Designing a minibinder against a Bacillota flavodoxin

Target flavodoxin: MKLICYYSYTGNTRALAYKIKEKYGYDICEIKPATPYSDDYDKVVNDAQEEVNMNYQPEIQDLGVNIYDYDTIILMTPVWWYTVASPVNTFLHKYDLKGKTIIPVATNGGWLGHTFEDIERISGANVKEVLSLKYNQDVLTEEDKFNDFLERIDD

Starting binder: QNIEKLSTEELLALLKEMHDAMKAADAAKDMENQKRYLNKFAAYYFVLKARGADLSDYPPPGR

Predicted structure:
Amino acid sequence: MKLICYYSYTGNTRALAYKIKEKYGYDICEIKPATPYSDDYDKVVNDAQEEVNMNYQPEIQDLGVNIYDYDTIILMTPVWWYTVASPVNTFLHKYDLKGKTIIPVATNGGWLGHTFEDIERISGANVKEVLSLKYNQDVLTEEDKFNDFLERIDD
Amino acid sequence: QNIEKLSTEELLALLKEMHDAMKAADAAKDMENQKRYLNKFAAYYFVLKARGADLSDYPPPGR
């Protein structure tokens, strides 16, 4: 049974998560930081760098689902400074994900780095079908790549 | 170092150099050097950003 689990800063990642839900009807949950990030992108560029450098784990809200009911997690995150966004870092440390399959989807502007390696190392899960999707600001530049992924994820 | 005294052109070259060095260190799984180069990259990035330089090739957080 698959769960879509995502964090999104301004909505790019959320939009992709809901396209998967619309196509397949999987359960979906949002990873929500208890304290929202600023609407000022320039501030978030600075704050994200500090958080990543510190391996910071911001408090997150309750997921609204029992994560242990799902054997497969489609984990969707923007890339922050070469790794997962900080709220996703909290998610990965908070739950015991060993024995699960993770299908990670990373939204980025060309700065993927070691994001998938970090997801695998922190979670201890079986990481499969990794997908990196490049944006120019709010414009997905790799729509064909996402559409190909959509056609094959329900196998 | 007094990186604020460097020209914008010099800083852009250093930015690219550190970006390439980070990628090479990451590929080699040399996490100590990857972190060191990332810190230098970030220092150049923020000086350039304050000057209004074109950093569209280097958008650090996704959305």

The binder's two helices face the target's Trp81, Tyr82 and Trp111 and a target helix bearing Asp42, Val45, Asn46 and Gln49. Its C-terminal tail runs past the target's Trp80 to the loop containing Ser8, Tyr9 and Thr10. All complexes here are modeled, and all outcomes are predictions rather than measurements.

Each variant is made from, and compared with, the best design so far, called the incumbent. Changed residues belong to the binder, and the partners they touch belong to the target.

1. The first variant combines Q34H and R63I. Gln34, in helix 2, grazes the target's Tyr82 and His114. The terminal Arg63 hydrogen-bonds through its backbone to Ser8, Tyr9 and Thr10, and rests against Asn12 and Tyr41. Is the pair positive, negative or null for affinity? Negative, by prediction. The variant cannot be placed reliably on the target, so its contacts are unknown and neither change can be singled out.

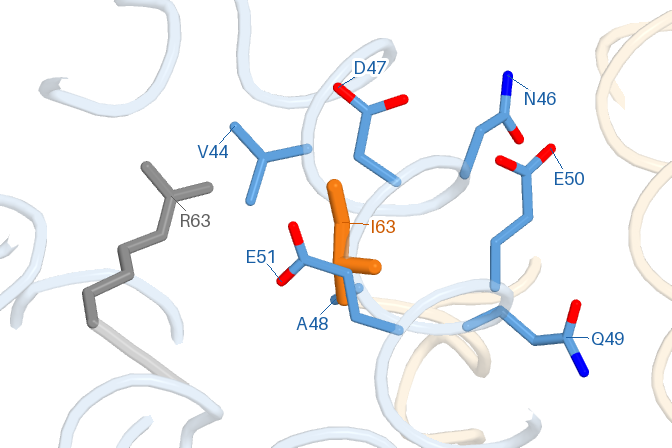
R63I, with the variant laid onto the earlier design's pose near target Asn46, Ala48 and Gln49; the old side chain is gray, the new one orange and the target's residues blue. Each close-up shows one of several predicted models, with close polar atoms joined by dashes; the text counts only contacts that most of the models share.

2. R63W changes only that terminal arginine, held against the target's Ser8 to Thr10 loop. Would it tighten or loosen the grip? Loosen it, the prediction says. Again no dependable binding mode emerges. This end of the tail may need a flexible, positively charged side chain rather than a hydrophobic one.

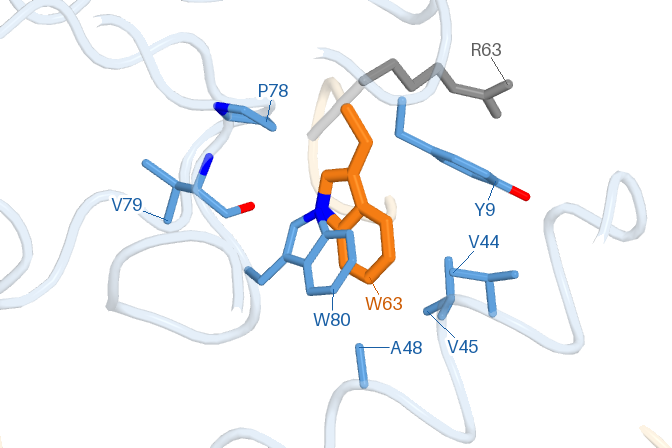
R63W with target Tyr9, Val44, Val45 and Trp80.

3. P61F replaces a tail proline that touches the target's Tyr41, Val45 and Trp80, with a backbone hydrogen bond to Tyr41. Where does the variant land relative to the incumbent? Above it in predicted affinity, and P61F is carried forward. Phe61 loses the hydrogen bond but keeps those neighbors and adds Tyr9, Val44 and Ala48. The ring probably fills a hydrophobic pocket that proline leaves partly empty. Elsewhere, binder Met22 and Asp26 reach Trp111, and Arg63 forms a salt bridge with Asp138.

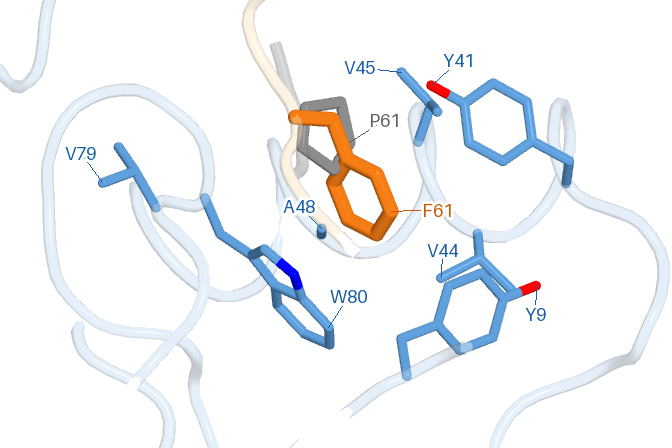
P61F among target Tyr9, Tyr41, Val44, Val45, Ala48 and Trp80.

4. F46L alters a helix 2 residue lying against the target's Val45, Asn46, Gln49 and Trp81. Which direction does affinity move? Sharply downward, as computed. Leu46 touches only Asn46, and binder His19 loses Trp111. Leucine is also hydrophobic, so the missing property is probably the ring's broad, flat surface.

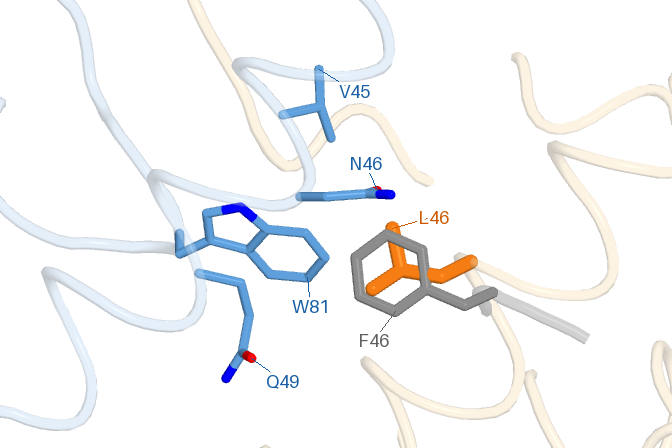
F46L with target Val45, Asn46, Gln49 and Trp81.

5. M31R and K49R both fall in helix 2, where Met31 touches the target's His114 and Lys49 forms a salt bridge with Asp42. Are they positive, negative or null for affinity? Positive, in the prediction, and both are kept. Arg31 pairs with Glu117, while Arg49 retains the bridge and adds hydrogen bonds to Asn46 and the Asp42 backbone. Arginine's charge and multiple hydrogen-bond donors plausibly suit these acidic spots, though either change could account for the gain.

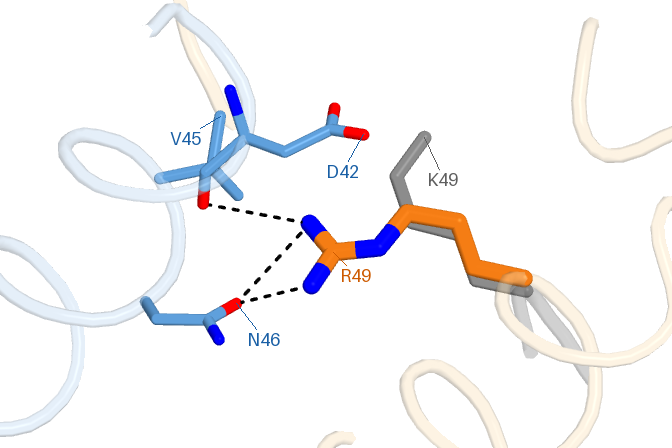
K49R with target Asp42, Val45 and Asn46.

6. H19F and D26T change two helix 1 residues that touch the target's Trp111, with Asp26 also close to the like-charged Glu117. Would they tighten or loosen the grip? They are predicted to tighten it, and both join the incumbent. Phe19 spans Tyr82 and Trp111, and Thr26 meets Trp111 and His114. Binder Gln34 now touches His114 and Asn39 hydrogen-bonds to Gln49, although Arg31 sits near the target's positive Arg121. Better aromatic contact, relief of the acidic repulsion, or both may be responsible.

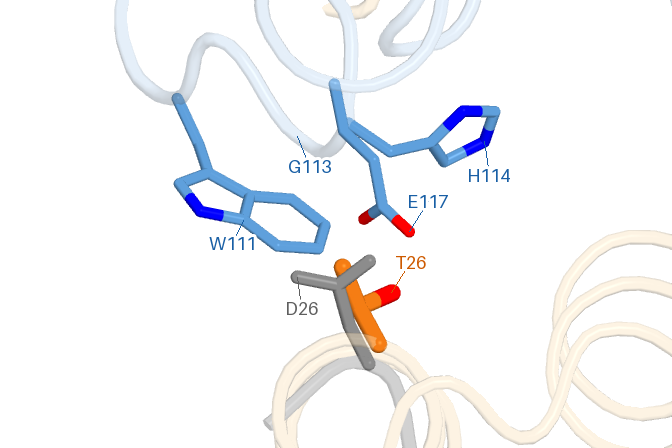
D26T with target Trp111, Gly113, His114 and Glu117.

7. F46L is applied to this incumbent, where Phe46 contacts the target's Asn46, Gln49 and Trp81. Where does the variant land? Far below it in modeled affinity. Leu46 keeps only Trp81, and nearby binder Arg49 loses its hydrogen bond to Asn46. Again, leucine seems unable to cover what the ring covers.

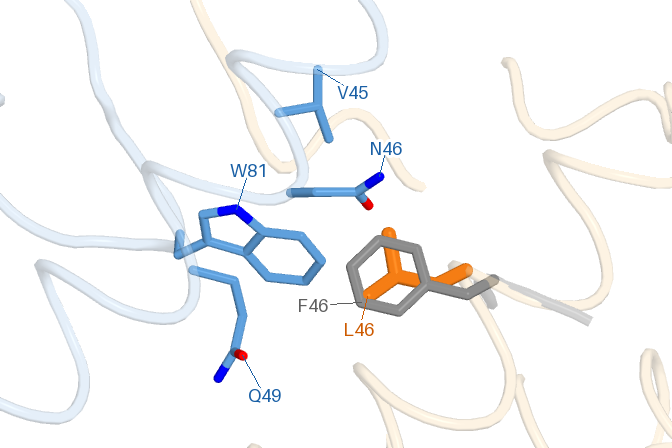
F46L beside target Val45, Asn46, Gln49 and Trp81.

8. Q34D accompanies F46L, changing a glutamine that rests on the target's His114 along with the ring that meets Asn46, Gln49 and Trp81. Which way does affinity move? Steeply downward, by prediction. Asp34 only skims His114, Leu46 misses Gln49, and binder Asn39 loses its hydrogen bond to Gln49. Since F46L alone brings a large drop, the effect of Q34D remains unclear.

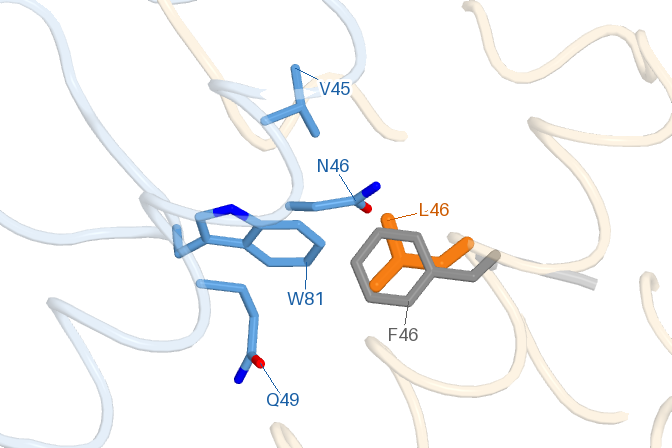
F46L near target Val45, Asn46, Gln49 and Trp81.

9. K29R sits in the loop between the binder's helices, where Lys29 just brushes the target's Glu117. Is it positive, negative or null for affinity? Null, most likely, in the prediction, so the incumbent stands. Arg29 does form a salt bridge with Glu117. That may add little because the residue is already positive and binder Arg31 already pairs with the same glutamate.

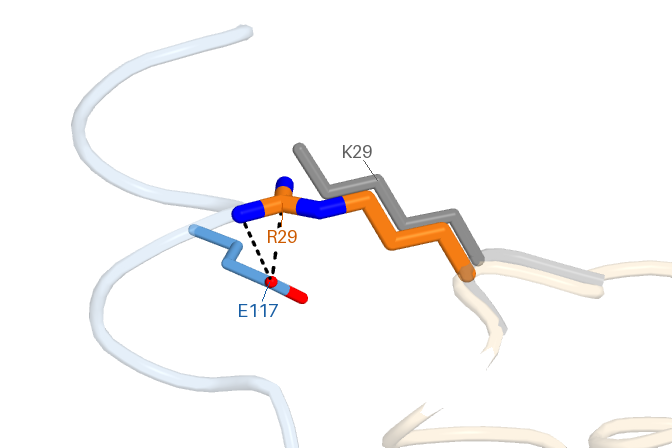
K29R with target Glu117.

10. K29R and F46L together replace the lysine near the target's Glu117 and the ring beside Asn46, Gln49 and Trp81. Would they tighten or loosen the grip? Loosen it greatly, as modeled. Arg29 makes no lasting contact, Leu46 again misses Gln49, and binder Leu38 loses Trp81. The single changes point to F46L as the likely cause.

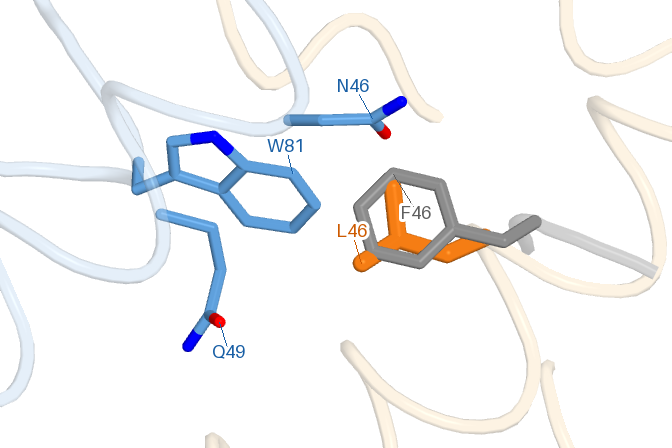
F46L with target Asn46, Gln49 and Trp81.

11. N39Q lengthens a helix 2 side chain that hydrogen-bonds to the target's Gln49 and Asn53. Where does it land relative to the incumbent? On par in predicted affinity, and it is not adopted. Gln39 gives up both bonds and only grazes Asn53. These bonds may be worth little overall because water can satisfy the same polar groups.

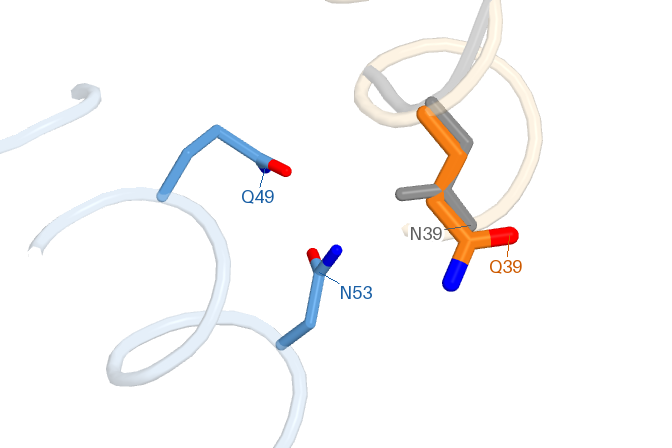
N39Q with target Gln49 and Asn53.

12. K35Y and L38M lie a turn apart in helix 2. Lys35 touches the target's Asn53 and hydrogen-bonds to its backbone, while Leu38 rests on Trp81 and Tyr82. Which direction does affinity move? The computed affinity stays about level, and neither change is kept. Tyr35 meets Val52, Asn53 and His114, and Met38 meets Val52, Asn53 and Trp81. The new contacts may simply offset the lost hydrogen bond and Leu38's contact with Tyr82.

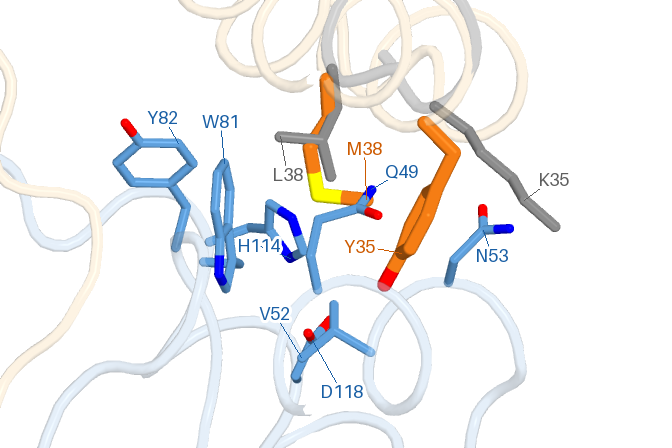
K35Y and L38M with target Val52, Asn53, Trp81, Tyr82 and His114.

13. Y58E and F61V alter the tail, where Tyr58 skims the target's Tyr82 and Phe61 occupies the pocket beside Trp80. Are they positive, negative or null for affinity? Strongly negative, by prediction. Glu58 gains a backbone hydrogen bond to Trp111, but Val61 reverts to proline's contacts, losing Tyr9, Val44 and Ala48. Binder Lys23 and Thr26 also lose Trp111. An underfilled pocket is a plausible cause, though Y58E may share responsibility.

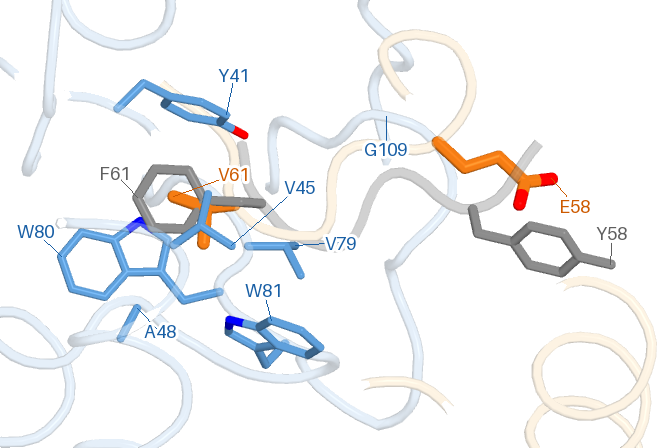
Y58E and F61V with target Tyr41, Val45, Trp80, Trp81 and Gly109.

14. P60F and F61L change adjacent tail residues. Pro60 lies on the target's Trp81, joined to it by a backbone hydrogen bond, and Phe61 sits in its pocket. Would the pair tighten or loosen the grip? It is expected to loosen it markedly. Phe60 keeps the bond and adds Val45 and Tyr82, while Leu61 retains the pocket contacts except Ala48. The contacts hardly explain so large a drop; losing proline's rigidity or the ring at 61 could each matter.

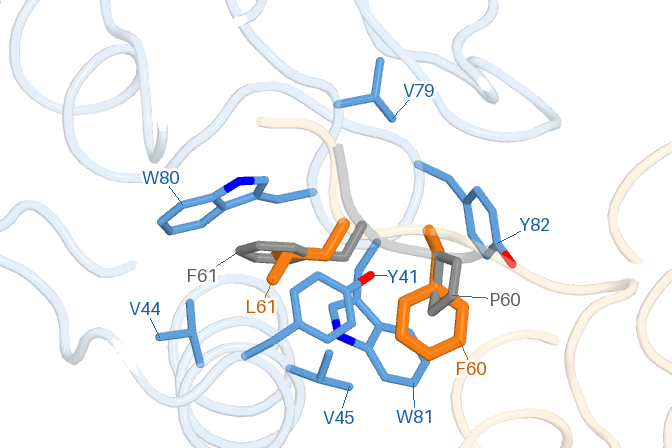
P60F and F61L with target Tyr41, Val45, Trp80, Trp81 and Tyr82.

15. L38P and R49S replace the helix 2 leucine on the target's Trp81 and Tyr82 and the arginine bonded to Asp42 and Asn46. Where does the variant land? Far below the incumbent in predicted affinity. Pro38 merely brushes Gln49, Ser49 has no stable partner, and binder Arg31 loses its bridge to Glu117. Proline tends to disrupt a helix, and serine is short and uncharged, so either could be costly.

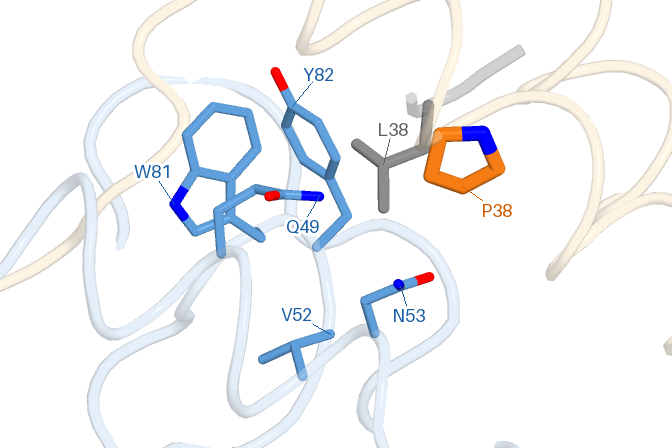
L38P with target Gln49, Val52, Asn53, Trp81 and Tyr82.

16. P60W changes only the tail proline lying on the target's Trp81. Which direction does affinity move? Far downward, as computed. Like Phe60, Trp60 keeps the backbone hydrogen bond and adds Val45 and Tyr82, while binder Arg49 loses its bond to Asn46. Extra contact brings no net benefit here, perhaps because proline holds the tail in shape or because a large ring crowds the interface.

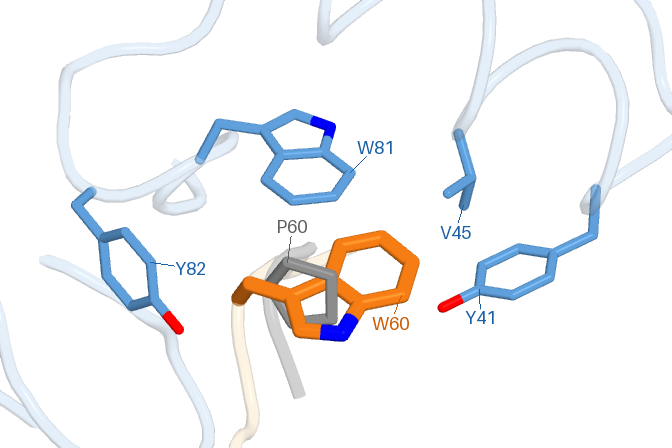
P60W with target Tyr41, Val45, Trp81 and Tyr82.

17. F41L and R63K replace a helix 2 ring on the target's Trp81 and Tyr82 and the terminal arginine paired with Asp138. Are they positive, negative or null for affinity? Negative, the prediction indicates. Leu41 only grazes the two aromatics, whereas Lys63 preserves the backbone bonds and salt bridge. Binder Arg31 also loses its bridge to Glu117. The contacts make F41L the likelier cause, but no variant tests it alone.

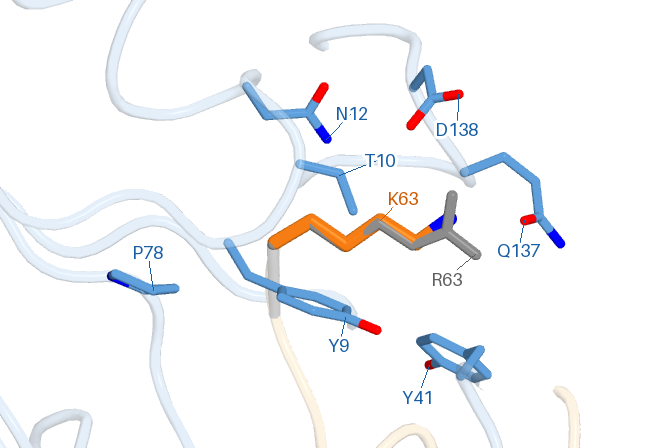
R63K with target Tyr9, Thr10, Asn12, Tyr41 and Asp138.

18. F19W and P59V change the helix 1 ring touching the target's Tyr82 and Trp111 and a tail proline beside Gly109. Would they tighten or loosen the grip? Loosen it, by prediction. Trp19 touches only Trp111, Val59 stays on Gly109, and binder Arg49 loses its bond to Asn46. A poorer fit for the larger ring or a floppier tail could explain the result.

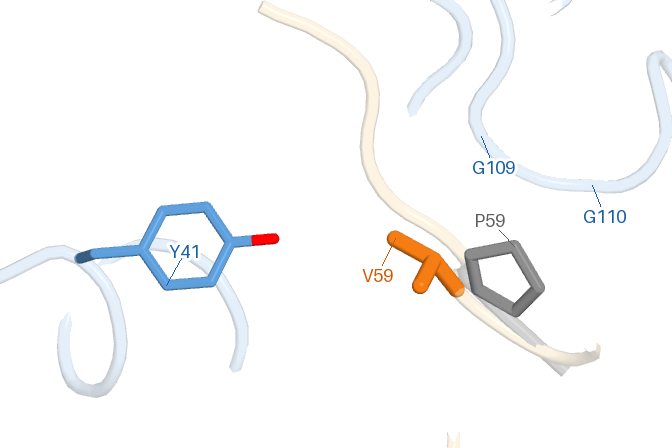
P59V with target Tyr41, Gly109 and Gly110.

The best design is the incumbent from variant 6, carrying H19F, D26T, M31R, K49R and P61F. Its interface is modeled with confidence, and it is predicted to bind far better than the start.

Final binder: QNIEKLSTEELLALLKEMFDAMKAATAAKDRENQKRYLNKFAAYYFVLRARGADLSDYPPFGR

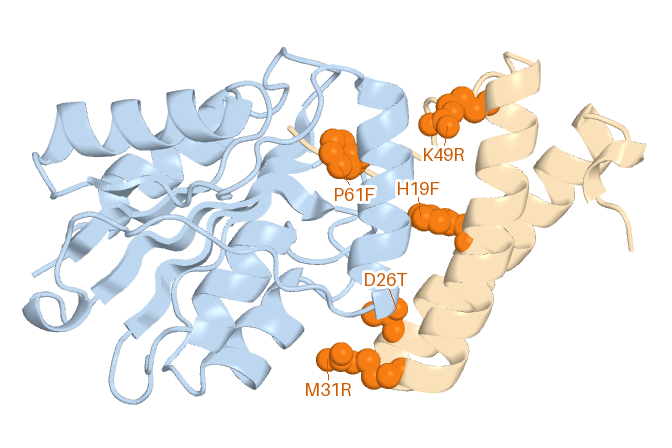
The whole final complex, with the target pale blue, the binder pale orange and the side chains that differ from the start as orange spheres.

The predictions favor a binder that covers this target's aromatic and hydrophobic surface with well-fitted rings. The clearest cases are binder Phe61, in the pocket formed by the target's Tyr9, Tyr41, Val44, Val45, Ala48 and Trp80, and binder Phe46, against Asn46, Gln49 and Trp81. Evidence from paired changes also supports binder Phe19, Leu38 and Phe41 around the target's Trp81, Tyr82 and Trp111.

Around this core, the predictions favor positive side chains facing the target's acids: binder Arg31 at Glu117 and Asp118, Arg49 at Asp42, and Arg63 at Asp138. A small neutral residue at binder position 26 appears preferable to an acid. The tail fares best with Pro60 retained and its backbone hydrogen-bonded to the target's Ser8 to Thr10 and Val79 to Trp81 segments. Binder positions 29 and 39 look more forgiving.

The predictions argue against leucine at binder position 46, large rings at 60 and hydrophobic replacements at 63, and less directly against smaller side chains at 41, 49 or 61 and proline within helix 2. Added contacts alone are no guarantee of better predicted binding.